Interviewer: The target is the signal receiver domain of a two-component system response regulator from an unclassified Synechococcus: MSSALVAIVDDDPRIQELLGAELTDLDQPHCSYCSADALLTDINNSQPALIFLDVLMPGMGGMECLQHLRQQGFGGAVVMFSALNDAELQEQAKAAGANGWMLKAALFDNVEAVLNRYLPPA

The starting design is a 67-residue minibinder: GKSIKEIAEEVAEQFAKKVPDEIRKEAEEALEKELEERGDEMTEKDYADAYLVELIEIRKRAEKKAQ

Structure prediction before any mutation:
């Protein structure tokens, strides 16, 4: 179990609740943001080690958010997640500095493995 | 763009285990109700997320009853 903080960024509160419950069941500290702007406003306070970042959100999308995070020097892991596959967006995320890309359904089936991959060991 | 049926199939196929047809049918029915209530402007992303959520919730209820 890692003591590091995991952030969930998704404008759908149902996604936040469902993924949050998985993290709670694993005793993984986490917080949620309903928008990219909310994350960016709080990022220096929360300092998450891993961010699950939704690709398509109203207003500032996940790709723009990722660019801001990296421009500000955020060094934690960013894993983009989306309900739909998009090879072009996946390549853009990689070029912009994302550490990974996950389909949301696959993430829900593999949460612990994904945490083990991107979080520092306890 | 992708049709609603194509999007639903794409989402259901992302799960590691095949989602049973009765769960998919129940999720589709719940989503049709949401579409009627929200009017005409769900994006492909909105539909995909809503369908995903319904599949996960219905599957969890089915697993809980089987215990």
């Amino acid at each position: 179990m890692s003591s590091a903080l995991v952030a969930i960024v998704d404008d759908d509160p149902r996604i936040q609740e469902l993924l949050g419950a998985e993290l709670t069941d694993l005793d993984q500290p986490h917080c949620s943001y309903c928008s990219a702007d909310a994350l960016l406003t709080d990022i220096n306070n929360s300092q998450p080690a891993l961010i699950f970042l939704d690709v398509l959100m109203p207003g500032m999308g996940g790709m723009e958010c990722l660019q801001h995070l990296r421009q500000q020097g955020f060094g934690g892991a960013v894993v983009m997640f989306s309900a739909l596959n998009d090879a072009e967006l996946q390549e853009q995320a990689k070029a912009a500095g994302a550490n990974g890309w996950m389909l949301k359904a696959a993430l829900f089936d593999n949460v612990e493995a994904v945490l083990n991959r991107y979080l520092p060991p306890a | 763009g992708k049709s609603i049926k194509e999007i639903a199939e794409e989402v259901a196929e992302q799960f590691a285990k095949k989602v049973p047809d009765e769960i998919r049918k129940e999720a589709e029915e719940a989503l049709e109700k949401e579409l009627e209530e929200r009017g005409d402007e769900m994006t492909e992303k909105d539909y995909a997320d809503a369908y995903l959520v319904e599949l996960i919730e219905i599957r969890k209820r089915a697993e809980k009853k089987a215990q």

How does it sit?

Designer: Every structure here is computed, and every outcome is inferred from those structures without measurement. The binder's third helix lays Leu52, Val53 and Ile56 across target Ile15, Leu18, Ala105 and Phe108. Binder Lys45 pairs with target Asp11 and Asp54, and binder Asp49 with target Lys104. The first helix meets target Leu84 and Leu103, and the following loop reaches target Ala105 and Asp109.

Interviewer: What happens to the binder with p.Glu44Leu + p.Lys45Gln + p.Ala48His?

Designer: It is predicted to diminish binding sharply, and no reliable pose remains. Neutral glutamine cannot replace Lys45's salt bridges to target Asp11 and Asp54, and histidine may crowd target Leu84, which Glu44 only grazes. The starting design remains the running best.

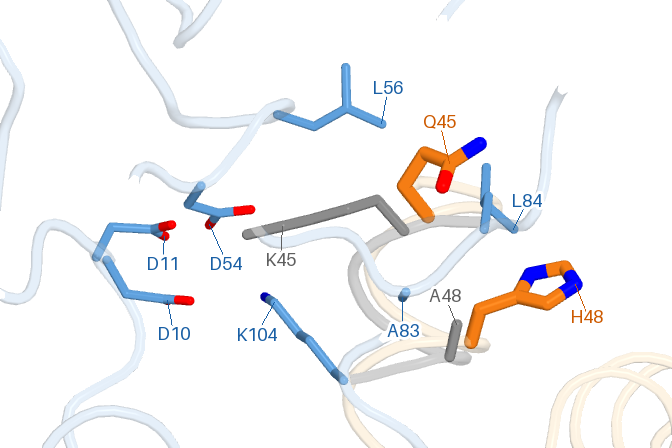
Binder p.Lys45Gln + p.Ala48His near target Asp11, Asp54 and Leu84, with old side chains gray, new ones orange and target residues blue. Only one of the repeated predictions is pictured each time, with dashes for its possible hydrogen bonds; the text counts only contacts that most of the models share.

Interviewer: And p.Gln14Ser + p.Lys17Arg + p.Ala48Gly?

Designer: This mutant is computed to be favorable and becomes the running best. Arg17 makes a salt bridge and a backbone hydrogen bond with target Asp109, which lysine hardly reached. Ser14 keeps target Leu103 but gives up Ala83 and Ala105. Gly48 leaves target Leu84, while binder Ile7 now meets it. The arginine is a plausible contributor, though its effect is not isolated.

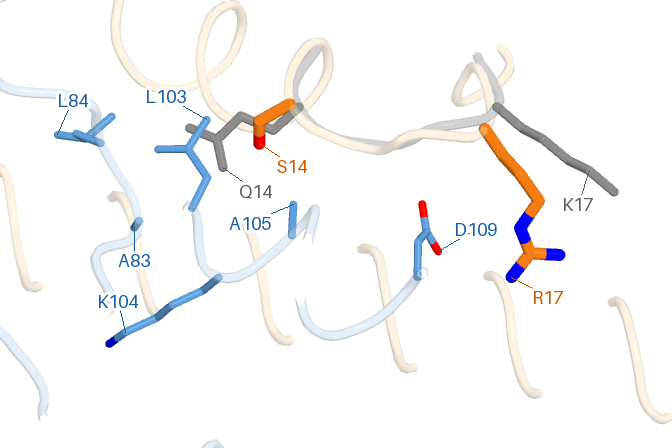
Binder p.Gln14Ser + p.Lys17Arg near target Leu103, Ala105 and Asp109.

Interviewer: What about p.Tyr51Phe + p.Glu54Gln + p.Leu55Val?

Designer: These are predicted to boost binding, and all carry forward. None of these third-helix positions holds a steady target contact before or after, so contacts do not explain the gain.

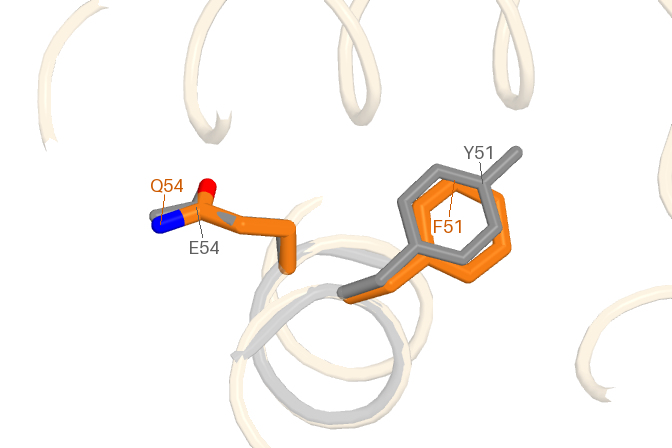
Binder p.Tyr51Phe + p.Glu54Gln, with no target residue close enough to draw.

Interviewer: How does p.Phe15Ile + p.Glu57Met + p.Lys60Ile fare?

Designer: It is computed to be strongly unfavorable, with no dependable pose. In the running best, the binder's loop residue Phe15 rests on target Ala105, Glu57 lies against target Leu18, and Lys60 brushes Leu18 and Ala21. Branched isoleucine may be a poor substitute for the flat ring.

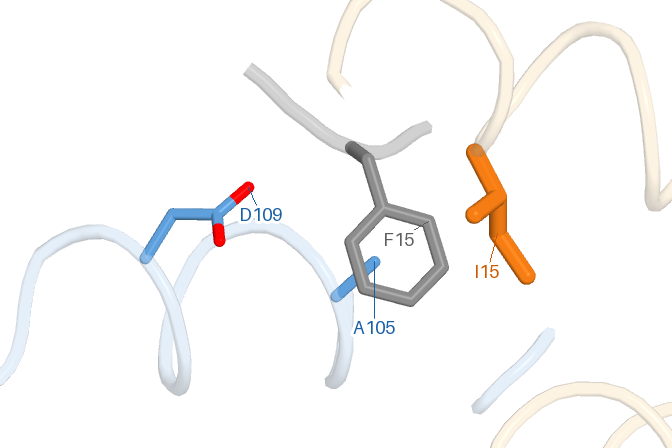
Binder p.Phe15Ile near target Ala105 and Asp109.

Interviewer: And p.Ala16Met + p.Glu44Gln + p.Ile56Val?

Designer: The mutant is predicted to diminish binding and is set aside. Met16 keeps its hold on target Asp109 and adds Ala106 and Asn110, while Gln44 still skims target Leu84. Val56 retains target Leu18 and Phe108 but, being shorter, may fill that space less well. Added contacts need not make a better design.

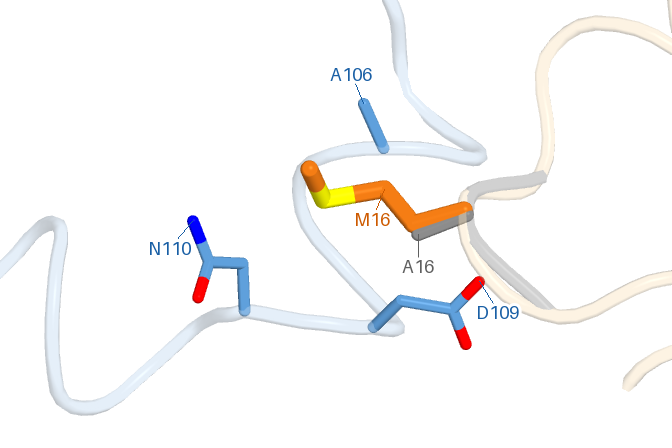
Binder p.Ala16Met near target Ala106, Asp109 and Asn110.

Interviewer: What comes of p.Glu10Asn + p.Arg17Met + p.Val53Ala?

Designer: Binding is predicted to diminish greatly. Asn10 loses the packing on target Leu84 and the hydrogen bond to Asn85's backbone. Met17 cannot form a salt bridge and nearly leaves target Asp109. Ala53 keeps target Arg14 but loses Ile15 and Leu18. Binder Asp49 now meets target Asp12 and Ile15 and nears the like-charged Asp11. Any of these could contribute.

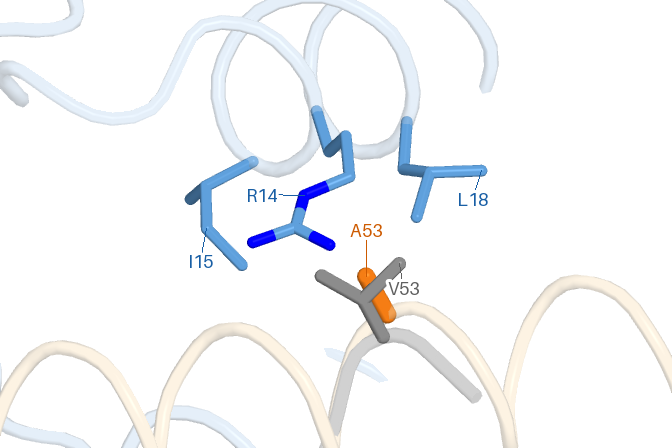
Binder p.Val53Ala near target Arg14, Ile15 and Leu18.

Interviewer: What of p.Lys5Arg + p.Arg17Lys + p.Glu57Arg?

Designer: It is computed to be about neutral, so the running best stands. Lys17 keeps only the backbone hydrogen bond to target Asp109. Arg57 trades target Leu18 for the like-charged Arg14, and Arg5 makes no steady contact. Binder Lys60 gains a salt bridge with target Glu22, perhaps offsetting the losses.

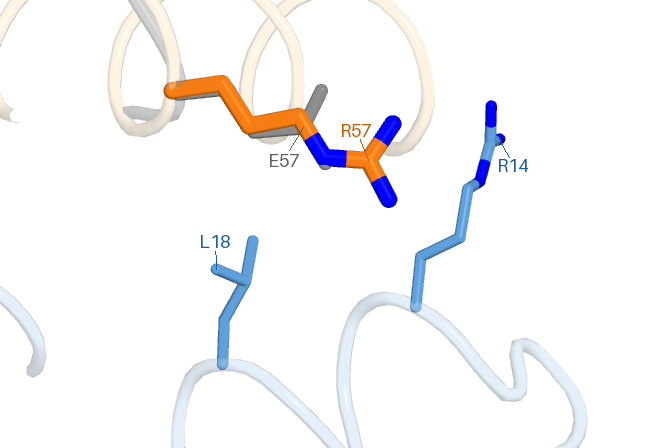
Binder p.Glu57Arg near target Arg14 and Leu18.

Interviewer: How about p.Glu44Trp + p.Lys45Ile + p.Leu52Asn?

Designer: That is computed to be highly unfavorable, and the pose becomes uncertain. Isoleucine removes the charge facing target Asp11 and Asp54. Polar asparagine replaces a leucine nestled against target Lys104, Ala105 and Phe108, and tryptophan adds bulk near target Leu84. Both mutants lacking Lys45 lose their pose, suggesting that it matters, though both also alter binder Glu44.

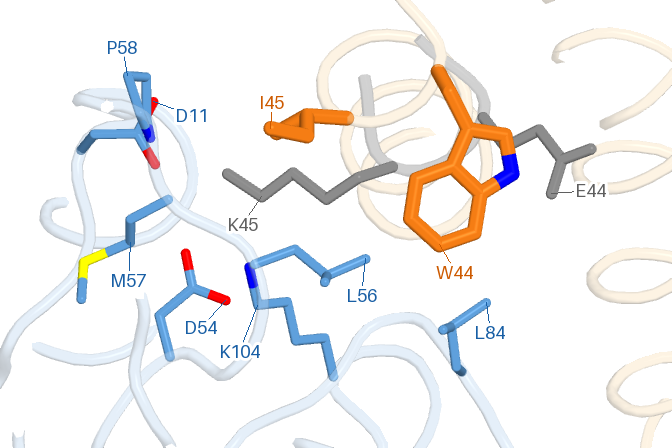
Binder p.Lys45Ile + p.Glu44Trp near target Asp11, Asp54, Leu56 and Leu84.

Interviewer: And p.Ser14Glu + p.Phe15Tyr + p.Arg17Lys?

Designer: A steep fall in binding is predicted, with no trustworthy placement. Lys17 has already appeared in a neutral mutant, so suspicion falls on the others. Glutamate puts a charge where serine meets target Leu103, and tyrosine adds a hydroxyl to the ring on target Ala105. Either may suit those nonpolar partners poorly.

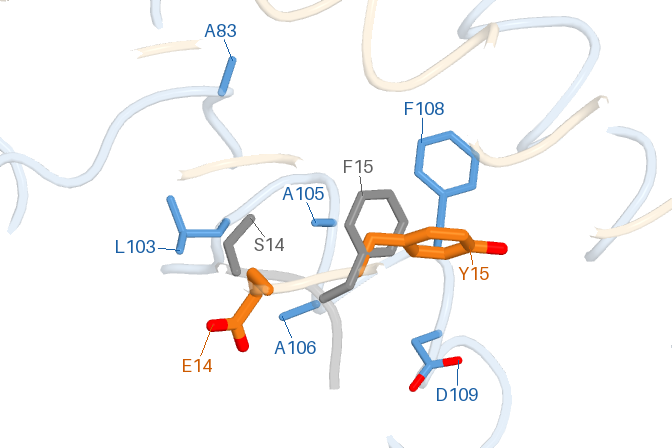
Binder p.Ser14Glu + p.Phe15Tyr near target Leu103, Ala105 and Asp109.

Interviewer: What does p.Ser14Asn + p.Glu44Asp + p.Val53Lys do?

Designer: It is predicted to diminish binding severely and yields no clear pose. Val53 sits against target Arg14, Ile15 and Leu18, so lysine would bring a positive charge to a greasy patch beside another positive charge. That seems a likely cost, though the changes beside target Leu103 and Leu84 may add to it.

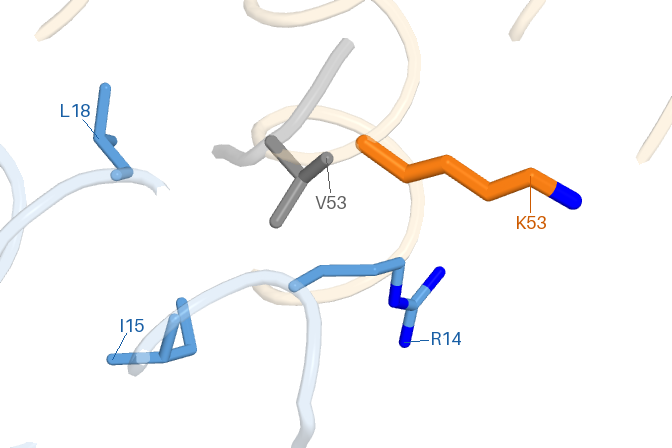
Binder p.Val53Lys near target Arg14, Ile15 and Leu18.

Interviewer: And p.Lys5Arg + p.Ala8Met + p.Lys65Ala?

Designer: The combination is computed to be favorable, giving a new running best. Positions 5 and 8 in the first helix and 65 in the third have no steady target contact in either form. An effect on the binder's own fold is possible, but the interface offers no explanation.

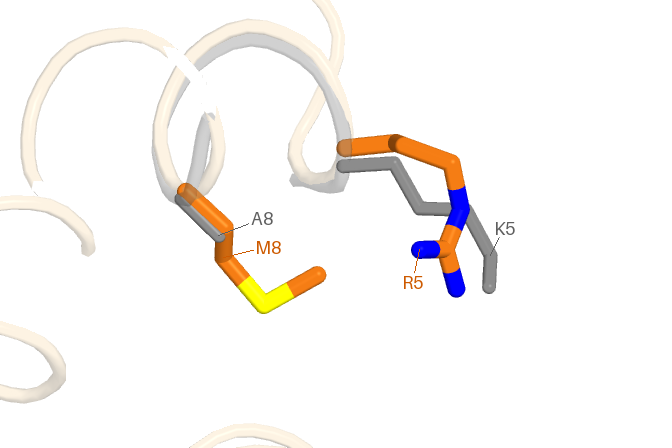
Binder p.Lys5Arg + p.Ala8Met, with no target residue near enough to show.

Interviewer: How does p.Ile7Leu + p.Phe15Arg + p.Val53Trp compare?

Designer: It is computed to be very unfavorable, leaving the placement unresolved. Tryptophan may be too large for valine's seat on target Arg14, Ile15 and Leu18. Arginine replaces the ring on target Ala105 with a flexible, charged chain, and leucine reshapes the side chain touching target Leu84.

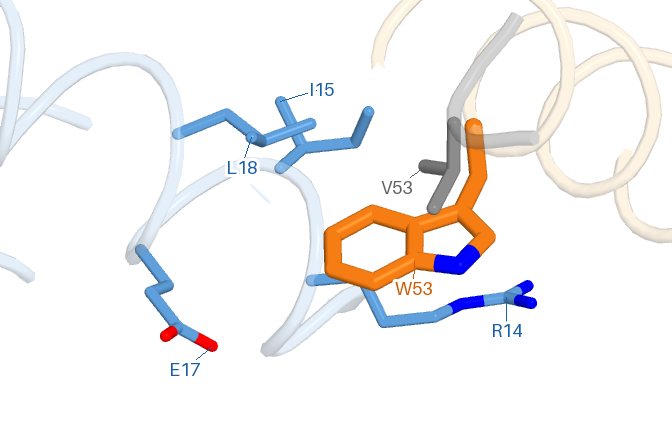
Binder p.Val53Trp near target Arg14, Ile15, Glu17 and Leu18.

Interviewer: What about p.Ser14Lys + p.Phe15Ile + p.Arg59Lys?

Designer: Binding is predicted to diminish heavily, without a credible pose. Lysine brings length and charge beside target Leu103, and the ring on target Ala105 is gone again. Lys59 keeps its charge but might not reproduce arginine's salt bridge to target Asp109. Their separate effects are unknown.

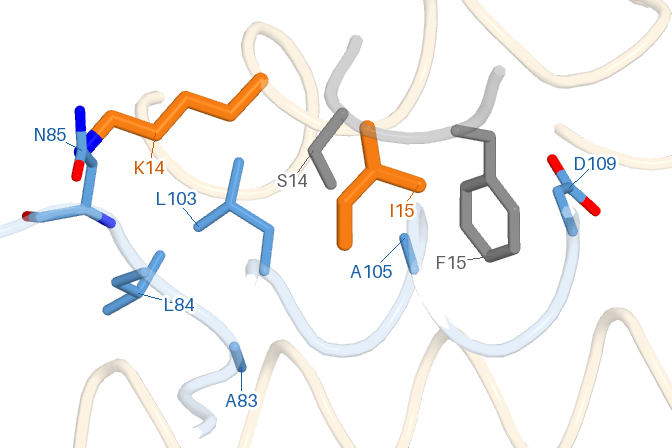
Binder p.Ser14Lys + p.Phe15Ile, laid onto the earlier design's pose, near target Leu103, Ala105 and Asp109.

Interviewer: And p.Glu10Leu + p.Val53Ile + p.Glu57Trp?

Designer: Predicted binding is essentially unchanged, and these are not kept. Ile53 preserves valine's contacts, suggesting that a similar branched hydrophobe fits. Leu10 keeps target Leu84 without the hydrogen bond to Asn85, and Trp57 covers target Arg14 as well as Leu18. Binder Lys45 loses a salt bridge it has in the running best, to target Asp10.

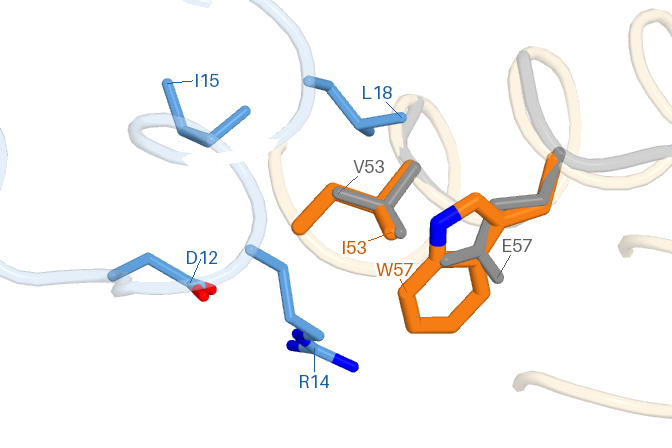
Binder p.Val53Ile + p.Glu57Trp near target Arg14, Ile15 and Leu18.

Interviewer: What is the result of p.Tyr47Lys + p.Glu57Val + p.Ile58Ala?

Designer: This mutant is predicted to boost binding and takes over as the running best. Val57 keeps the contact with target Leu18 using a nonpolar side chain, and binder Lys60 joins it there, which may help. Positions 47 and 58 have no steady target contact. The gain comes despite binder Ile7 leaving target Leu84 and binder Lys45 losing target Asp10.

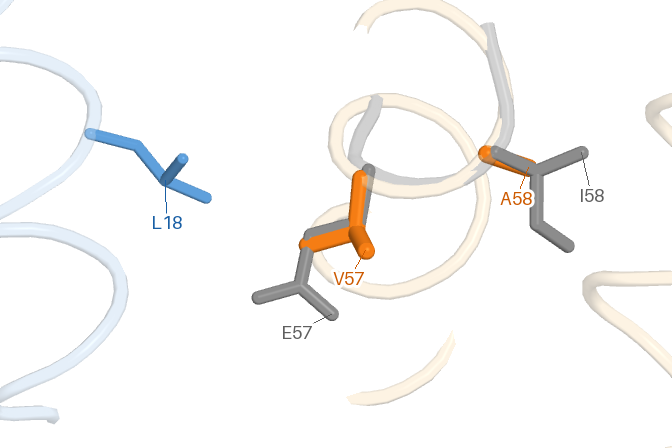
Binder p.Glu57Val + p.Ile58Ala near target Leu18.

Interviewer: And p.Ser14Pro + p.Gln54Ala + p.Ile56Ala?

Designer: It is computed to be markedly unfavorable, and no convincing pose emerges. Alanine removes most of the side chain lying on target Leu18 and Phe108, consistent with the milder loss in the mutant carrying Val56. Proline could also distort the first helix beside target Leu103. Gln54 only brushes target Arg14.

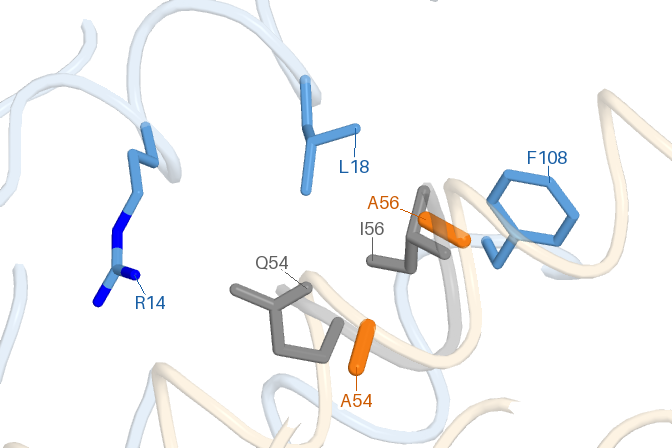
Binder p.Ile56Ala + p.Gln54Ala near target Arg14, Leu18 and Phe108.

Interviewer: How does p.Phe15Lys + p.Asp49Leu + p.Arg59His do?

Designer: It is predicted to diminish binding drastically, leaving the pose in doubt. Asp49 sits near the like-charged target Asp10, Asp12 and Asp54, but it also pairs with Lys104. Leucine ends that pairing and puts a greasy group among charges. Mostly neutral histidine probably forfeits the bridge to target Asp109, and the ring on target Ala105 is lost too.

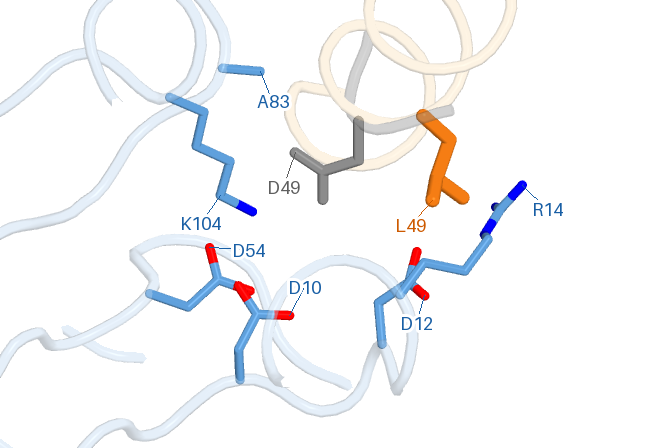
Binder p.Asp49Leu near target Asp10, Asp12, Asp54 and Lys104.

Interviewer: And p.Ser14Gly + p.Gly48Ala + p.Ile56Leu?

Designer: The computed effect is roughly neutral, so the running best stays. Gly14 trades target Leu103 for a backbone-to-backbone hydrogen bond with Ala106, and Ala48 regains target Leu84. Leu56 keeps target Leu18 and Phe108, suggesting that size matters more there than branching. Binder Lys60 loses both target Leu18 and its salt bridge to Glu22.

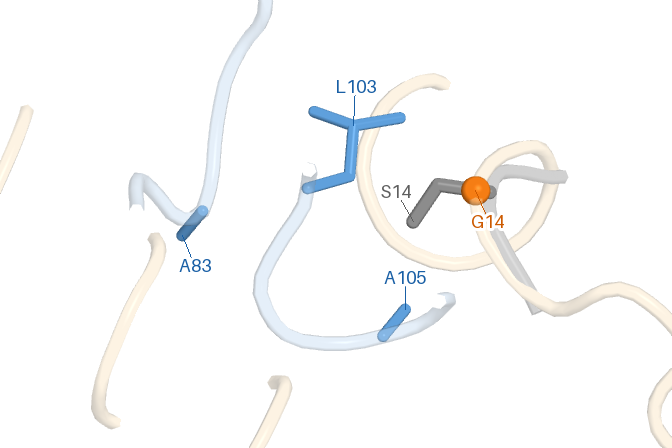
Binder p.Ser14Gly near target Ala83, Leu103 and Ala105.

Interviewer: Which design is best overall?

Designer: The one carrying p.Lys5Arg + p.Ala8Met + p.Gln14Ser + p.Lys17Arg + p.Tyr47Lys + p.Ala48Gly + p.Tyr51Phe + p.Glu54Gln + p.Leu55Val + p.Glu57Val + p.Ile58Ala + p.Lys65Ala. It is predicted to boost binding greatly over the start, with a confidently modelled interface.

Its sequence is: GKSIREIMEEVAESFARKVPDEIRKEAEEALEKELEERGDEMTEKDKGDAFLVQVIVARKRAEKAAQ

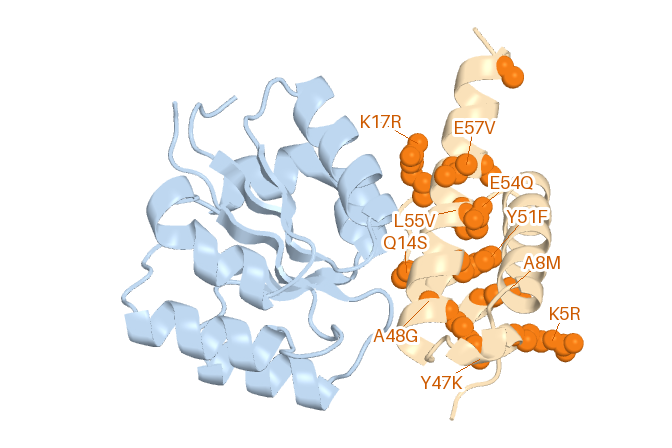
The whole final complex, with the target pale blue, the binder pale orange and side chains that differ from the start as orange spheres.

Interviewer: What does this target want from a binder?

Designer: The predictions favor medium-sized hydrophobes on target Ile15, Leu18, Ala105 and Phe108: leucine at binder position 52, valine or isoleucine at 53, and isoleucine or leucine at 56, with valine at the more tolerant 57. They also favor keeping binder Phe15 on target Ala105, since every mutant replacing it loses its pose. Serine or glycine suits binder position 14, and glutamate or leucine at 10 covers target Leu84.

Around that core they favor matched charges: binder Lys45 for target Asp11 and Asp54, Asp49 for target Lys104, and Arg17 and Arg59 for target Asp109. Binder Glu34 and Lys60 add pairings with target Arg14 and Glu22.

Because changes come in groups, these preferences are inferences. The predictions argue against removing the charge at binder position 45, shrinking 56, placing charge or proline at 14, and putting a tiny, charged or very bulky side chain at 53.